Minibinder design against a Nitrospira DUF1326 protein

An isoleucine on a short helix marked the middle of the target site, with a valine beside it, charged side chains nearby and loops on either side. The target was a DUF1326 domain-containing protein from an unclassified Nitrospira, possibly one domain of it, and the binder was a helical protein of 63 residues. All structures and effects described here were predicted, and none came from measurement.

Target sequence: MKAVITTFMLLTFSVAHAEGFQRPTCDDYIHKFGGPCLDGVDGKSVTGTLPVASRTVMGFTMGDKTFDDANKILGDAQRWHTGDAAASEEKICYFSKKGSENVTLVLAQNSEMGSAIDDMRLIGGSVSFQNQCKELKAAPSAFRTASGIRIGMTEKELRVILGKPSGSKDGMLVYYWAESSENAPKDFCIYNGKSMAARGSGIAARFINGRLDWINIGLDSGWQC

Starting binder sequence: MLKERLRKAMDILKKAAAKSDKDIQDIVKSHIKEFEKVLENGSDEDIAAAIKQIGKMLEAIES

The target helix included K156, E157, R159, V160, I161 and L162. From binder helix 2, I24 rested against target K156, I27 against E157 and I161, and H31 against the loop residue S147. From binder helix 3, M57, A60 and I61 gathered around target V160, while Q53 hydrogen-bonded to the backbone of I161. Two binder aspartates, D21 and D23, lay near the equally negative target E157. Each step mutated the incumbent, meaning the best design up to that point, and was compared with it.

Step 1, H31F in binder helix 2, was predicted to boost binding greatly. The histidine had touched target S147 and hydrogen-bonded to its backbone. Phenylalanine gave up that bond but stayed against S147 and also reached I161, and binder D21 no longer sat near target E157. A nonpolar ring covering the isoleucine was probably worth more than the polar contact it replaced. The H31F design became the incumbent.

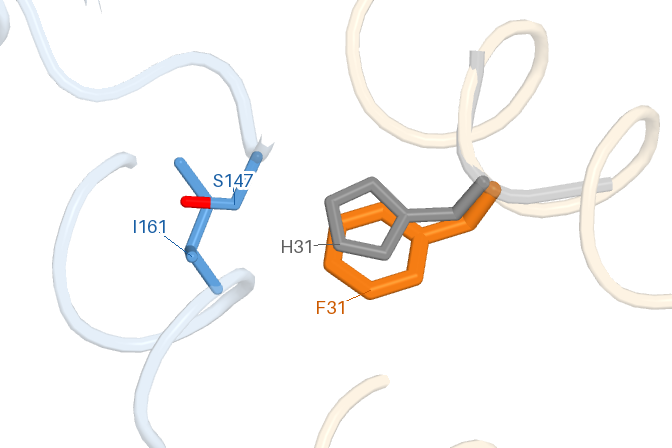
H31F beside target S147 and I161, with the old side chain in gray, the new one in orange and target residues in blue. Each close-up shows one of several predicted models, with close polar atoms joined by dashes; some don't hold up in repeat predictions, and the text doesn't count them.

Step 2, S63G at the binder's C-terminus, was expected to hurt. In the incumbent the serine formed a hydrogen bond with target R159, whereas glycine made no lasting contact with the target. Losing that polar link, perhaps along with a floppier chain end, was the likely cost. S63 stayed.

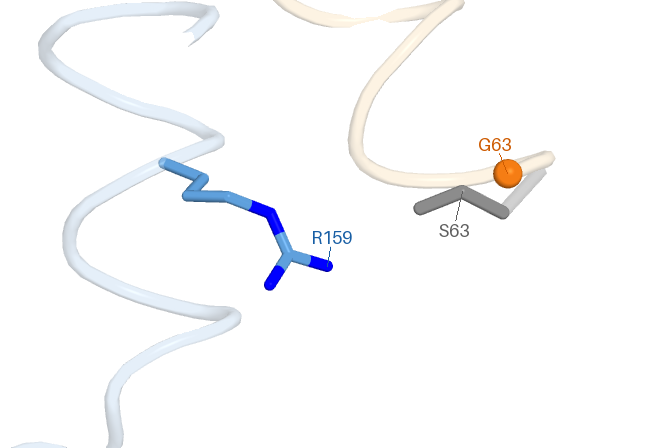
S63G and target R159.

With M57Y in binder helix 3, step 3 sent computed binding sharply down. The methionine had lain against target V160, and the tyrosine variant could not be placed reliably on the target. A rigid ring with a hydroxyl may have fitted poorly where a flexible, nonpolar chain had settled around the valine. The mutation was dropped.

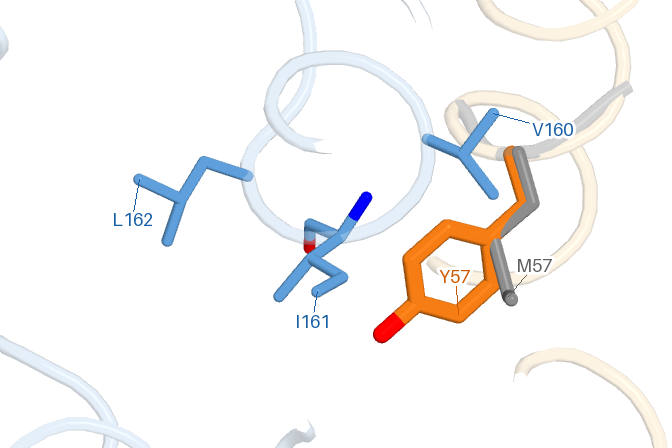
M57Y overlaid on the earlier design's pose, with target V160, I161 and L162.

Step 4, M57G, was also computed to be strongly unfavorable. Glycine removed the side chain that had covered target V160, and no dependable binding arrangement emerged. Glycine also tends to destabilize helices. With both a bulkier and a smaller residue faring badly, the position appeared to need a closely matched shape, and M57 remained.

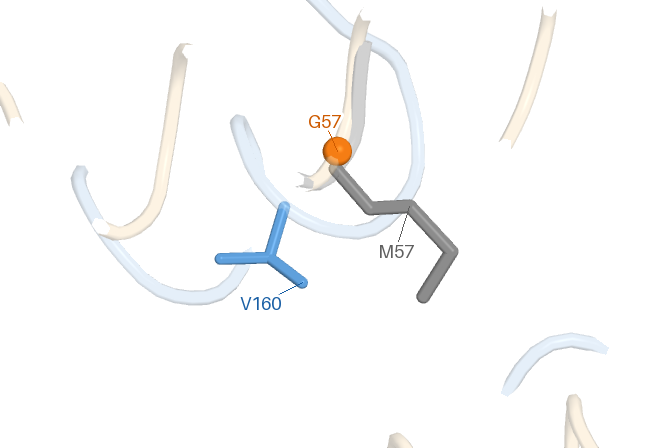
M57G overlaid on the earlier design's pose, with target V160.

Step 5 combined Q53F + M57Y in binder helix 3 and was predicted to diminish binding severely. Phenylalanine could not supply the hydrogen bond from Q53 to the backbone of target I161, and the methionine on V160 was again replaced. The modelled complex was too uncertain to read new contacts from. Since M57Y alone had already done great damage, this discarded pair said little about Q53F itself.

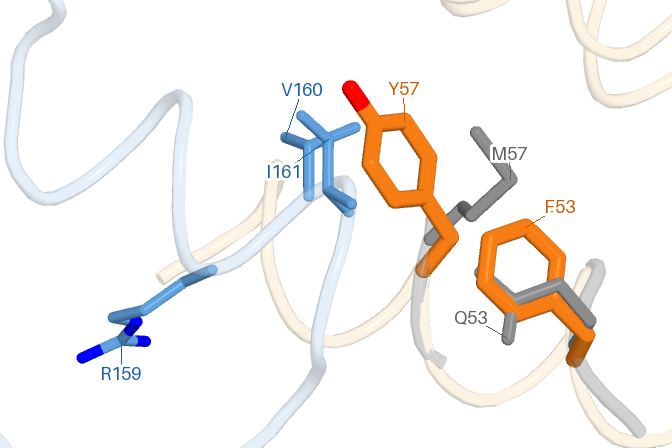
Q53F + M57Y overlaid on the earlier design's pose, with target R159, V160 and I161.

In step 6, I27R in binder helix 2 was expected to hurt a great deal. The isoleucine had nestled against target E157 and I161, and with arginine the binder found no well-defined position. Although arginine can pair with glutamate, a long, charged side chain was probably a poor substitute for compact hydrocarbon next to I161. I27 was retained.

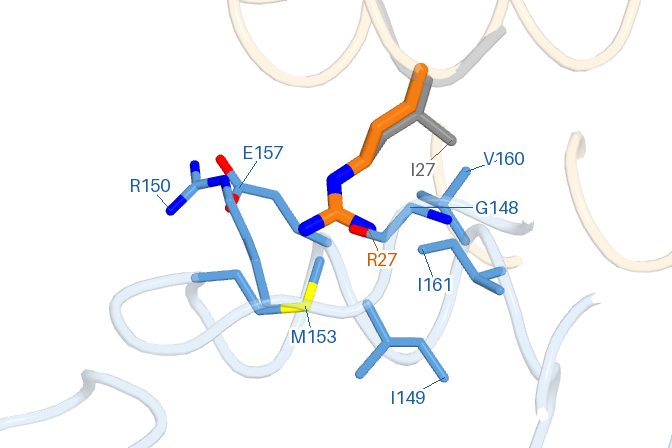
I27R overlaid on the earlier design's pose, with target residues including R150, E157, V160 and I161.

Computed binding fell steeply in step 7, with F31K + M57L. The pair replaced the binder's ring on target S147 and I161 and its methionine on V160, leaving the placement uncertain. Lysine brought charge to a largely nonpolar contact, and leucine branches where methionine is straight. Either could have been responsible, and neither was kept.

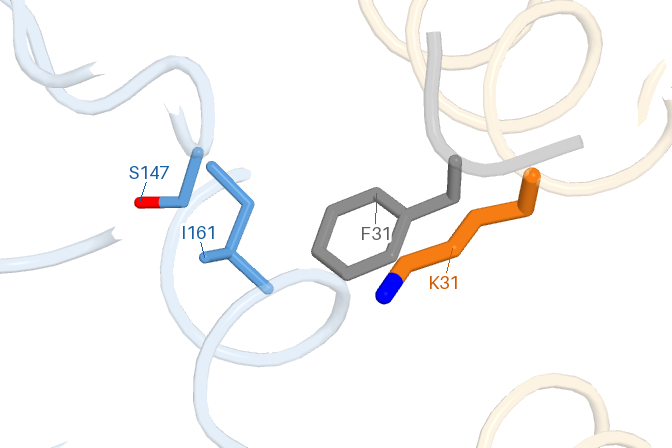
F31K, one mutation of the pair, with target S147 and I161.

Step 8, Q53H in binder helix 3, was computed to be highly unfavorable. Histidine still hydrogen-bonded to the backbone of target I161, as glutamine had, and the other difference was that binder D21 again approached target E157. That repulsion may have contributed, but the contacts did not account for so large a loss. The incumbent kept its glutamine.

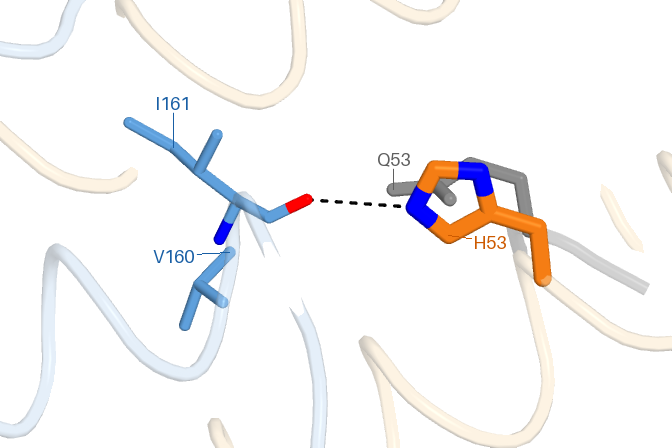
Q53H with target V160 and I161.

Q53R, in step 9, was predicted to diminish binding greatly. Glutamine's bond to the backbone of target I161 gave way to a complex with no trustworthy geometry. Arginine and histidine can both donate hydrogen bonds, so that ability was evidently not enough, and the reach and shape of the neutral amide probably mattered. The mutation was set aside.

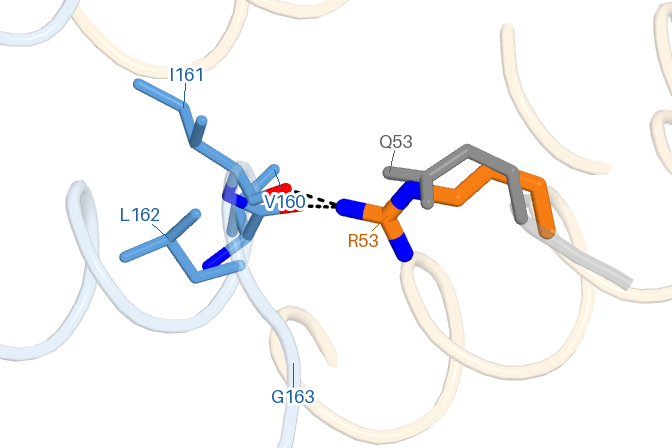
Q53R with target V160, I161, L162 and G163.

Step 10, I61S near the end of binder helix 3, was expected to hurt badly. The isoleucine had leaned on target V160 while its backbone hydrogen-bonded to K156, and the serine variant did not dock convincingly. Serine has the same backbone atoms, so the lost nonpolar side chain, which may have held the helix end in place, was the likelier cause. I61 stayed.

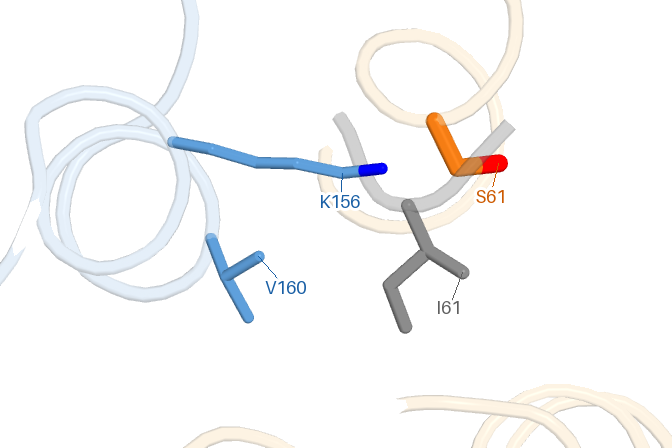
I61S overlaid on the earlier design's pose, with target K156 and V160.

Step 11 paired I27T + I61L, and computed binding went far down. Binder T27 still touched target I161 but had lost E157, which binder I24 now contacted. Binder L61 stayed on target V160 but lacked the backbone bond to K156. These fairly modest substitutions each shed a contact, so the loss could not be assigned to one of them. Both isoleucines were retained.

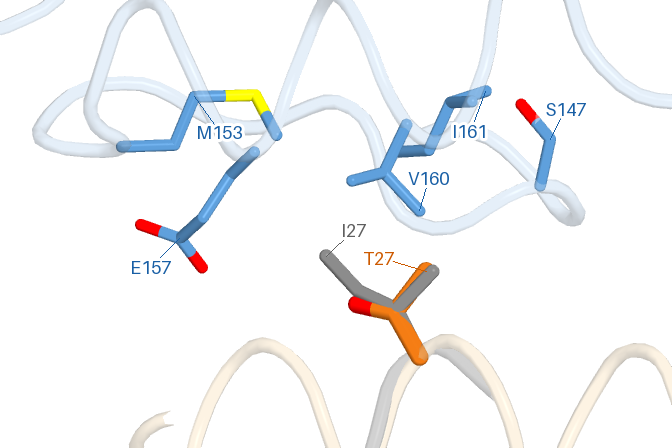
I27T, one mutation of the pair, with target S147, M153, E157, V160 and I161.

In step 12, K56R in binder helix 3 was computed to be very unfavorable. The lysine had only grazed target G163, and arginine pressed against it more fully. Elsewhere, a salt bridge that binder D23 made with target R150 in the incumbent disappeared. The larger group may have nudged the binder out of position, though the contacts left the size of the drop unclear. K56 remained.

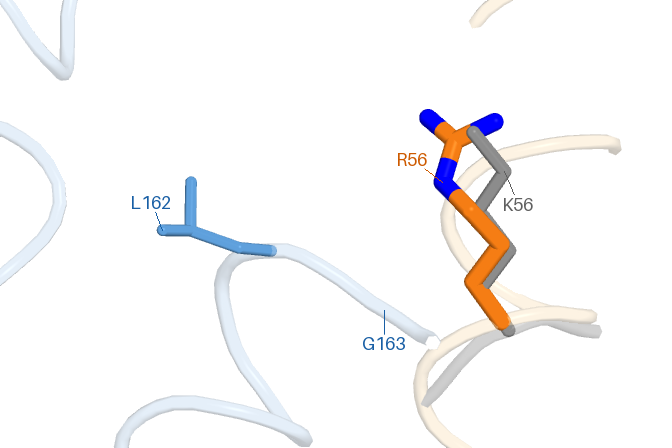
K56R with target L162 and G163.

Step 13, F31L in binder helix 2, was predicted to diminish binding by a wide margin. Phenylalanine had spanned target S147 and I161, whereas the leucine variant had no reliable bound structure. Being hydrophobic did not seem sufficient here, and the breadth of a flat ring was probably needed to cover both residues. F31 was kept.

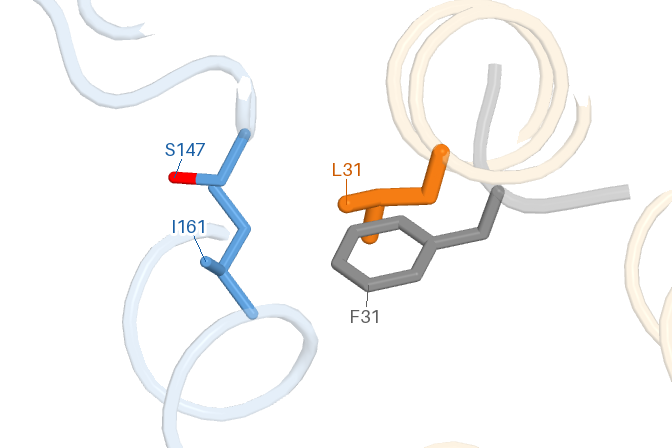
F31L with target S147 and I161.

Computed binding went up in step 14, with D23N in binder helix 2. The aspartate had formed a salt bridge with target R150 but also sat against the negative E157. Asparagine gave up the bridge, stayed against E157 and hydrogen-bonded to it. Binder K56 also settled onto target G163, and D21 moved back near E157. Turning a repulsion into a hydrogen bond, with almost no change in size, apparently outweighed the lost ion pair. The design with D23N + H31F became the incumbent.

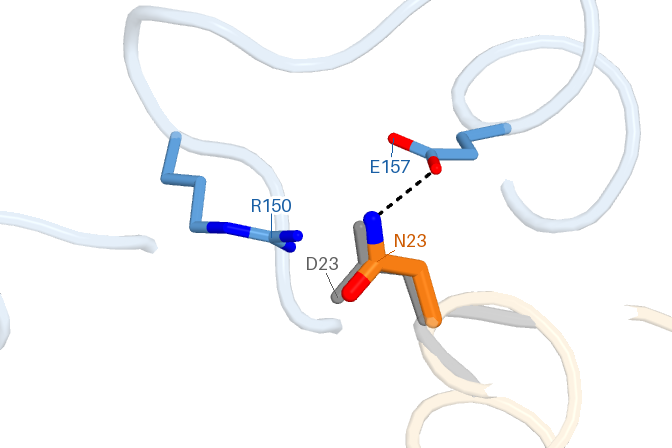
D23N with target R150 and E157.

Step 15, I61Y, was expected to hurt considerably. In this incumbent, binder I61 met the target through its backbone hydrogen bond to K156, and with tyrosine the whole placement became doubtful. As with serine, a side-chain change upset a position that bonded through its main chain, suggesting that isoleucine's shape helped seat this end of helix 3. The mutation was dropped.

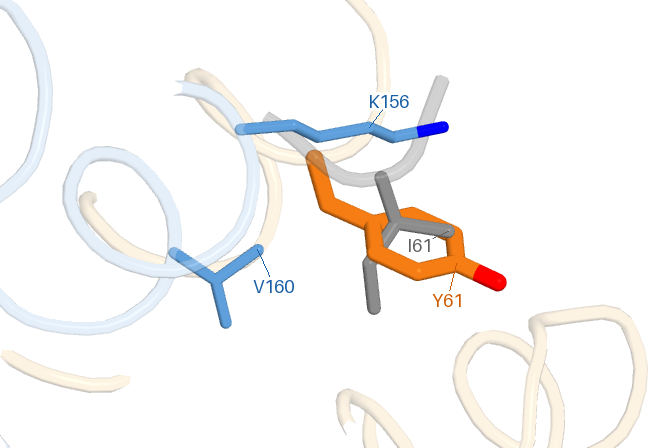
I61Y with target K156 and V160.

Step 16, S20E + S30L, was computed to be favorable. In the binder loop before helix 2, S20 had made no consistent target contact, and the glutamate formed a salt bridge with target K156. In helix 2, S30 had brushed target A146, and leucine extended that light contact to S147 and G148. The new charge pair was a plausible source of the gain, but leucine also suits helices better than serine, and neither mutation was tried alone. Both entered the incumbent.

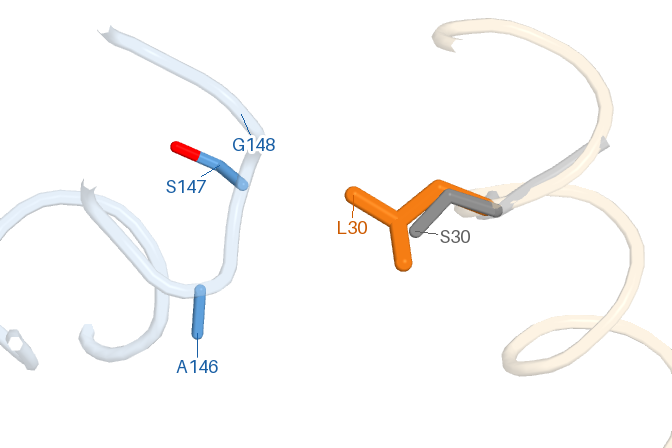
S30L, one mutation of the pair, with target A146, S147 and G148.

In step 17, A60I + I61R in binder helix 3 was predicted to diminish binding sharply. A60 had fitted against target R159 and V160, and I61 had supplied the backbone bond to K156. The variant yielded no credible arrangement. Isoleucine may have crowded the alanine's space, or arginine may have been repelled by target K156 and R159. The effects could not be separated, and the pair was rejected.

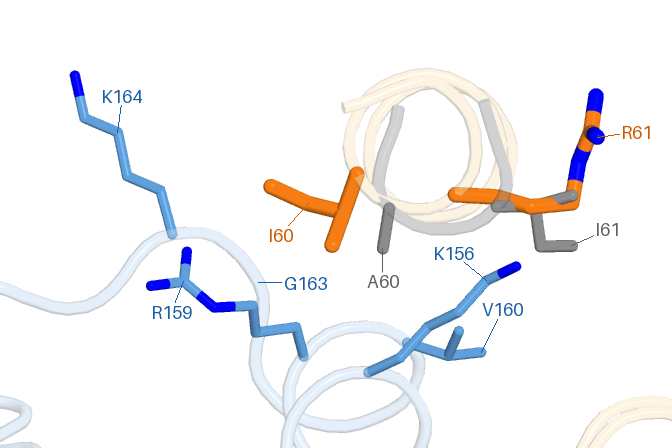
A60I + I61R with target K156, R159, V160, G163 and K164.

The best design overall was the incumbent from step 16, carrying S20E + D23N + S30L + H31F. Its computed binding was far above that of the starting design, and its interface was predicted with confidence.

Final binder sequence: MLKERLRKAMDILKKAAAKEDKNIQDIVKLFIKEFEKVLENGSDEDIAAAIKQIGKMLEAIES

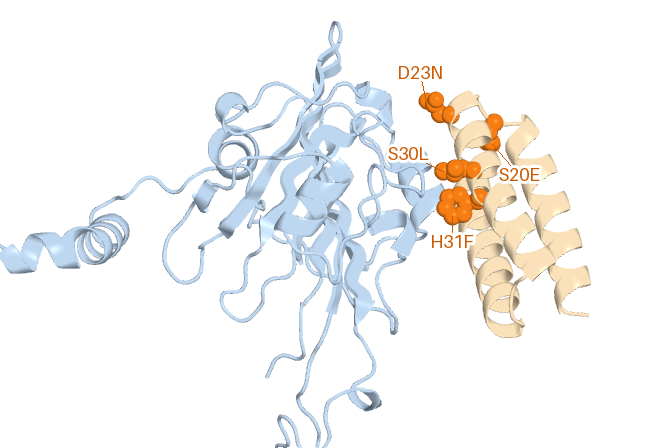
The whole final complex, with the target in pale blue, the binder in pale orange and side chains that differ from the start as orange spheres.

The predictions favored closely fitted nonpolar cover for target V160 and I161. That meant an aromatic phenylalanine at binder position 31, bridging S147 and I161, an isoleucine at 27 against E157 and I161, and a methionine at 57 on V160. Isoleucine was preferred at 61, where the backbone bonded to K156. Alanine at 60 completed the cover of V160, although it was never varied alone.

Around that patch, the predictions favored matched polar partners: binder Q53 for the backbone of target I161, a neutral N23 for E157, and S63 for R159. A glutamate at 20, facing target K156, and a leucine at 30, beside the A146 to G148 loop, were supported only as a pair. The changes to avoid, on this computed evidence, were an acid at 23 against target E157, arginine at 27, 53 or 56, histidine at 53, leucine in place of the ring at 31, glycine at 63, and much smaller or bulkier residues at 57 and 61.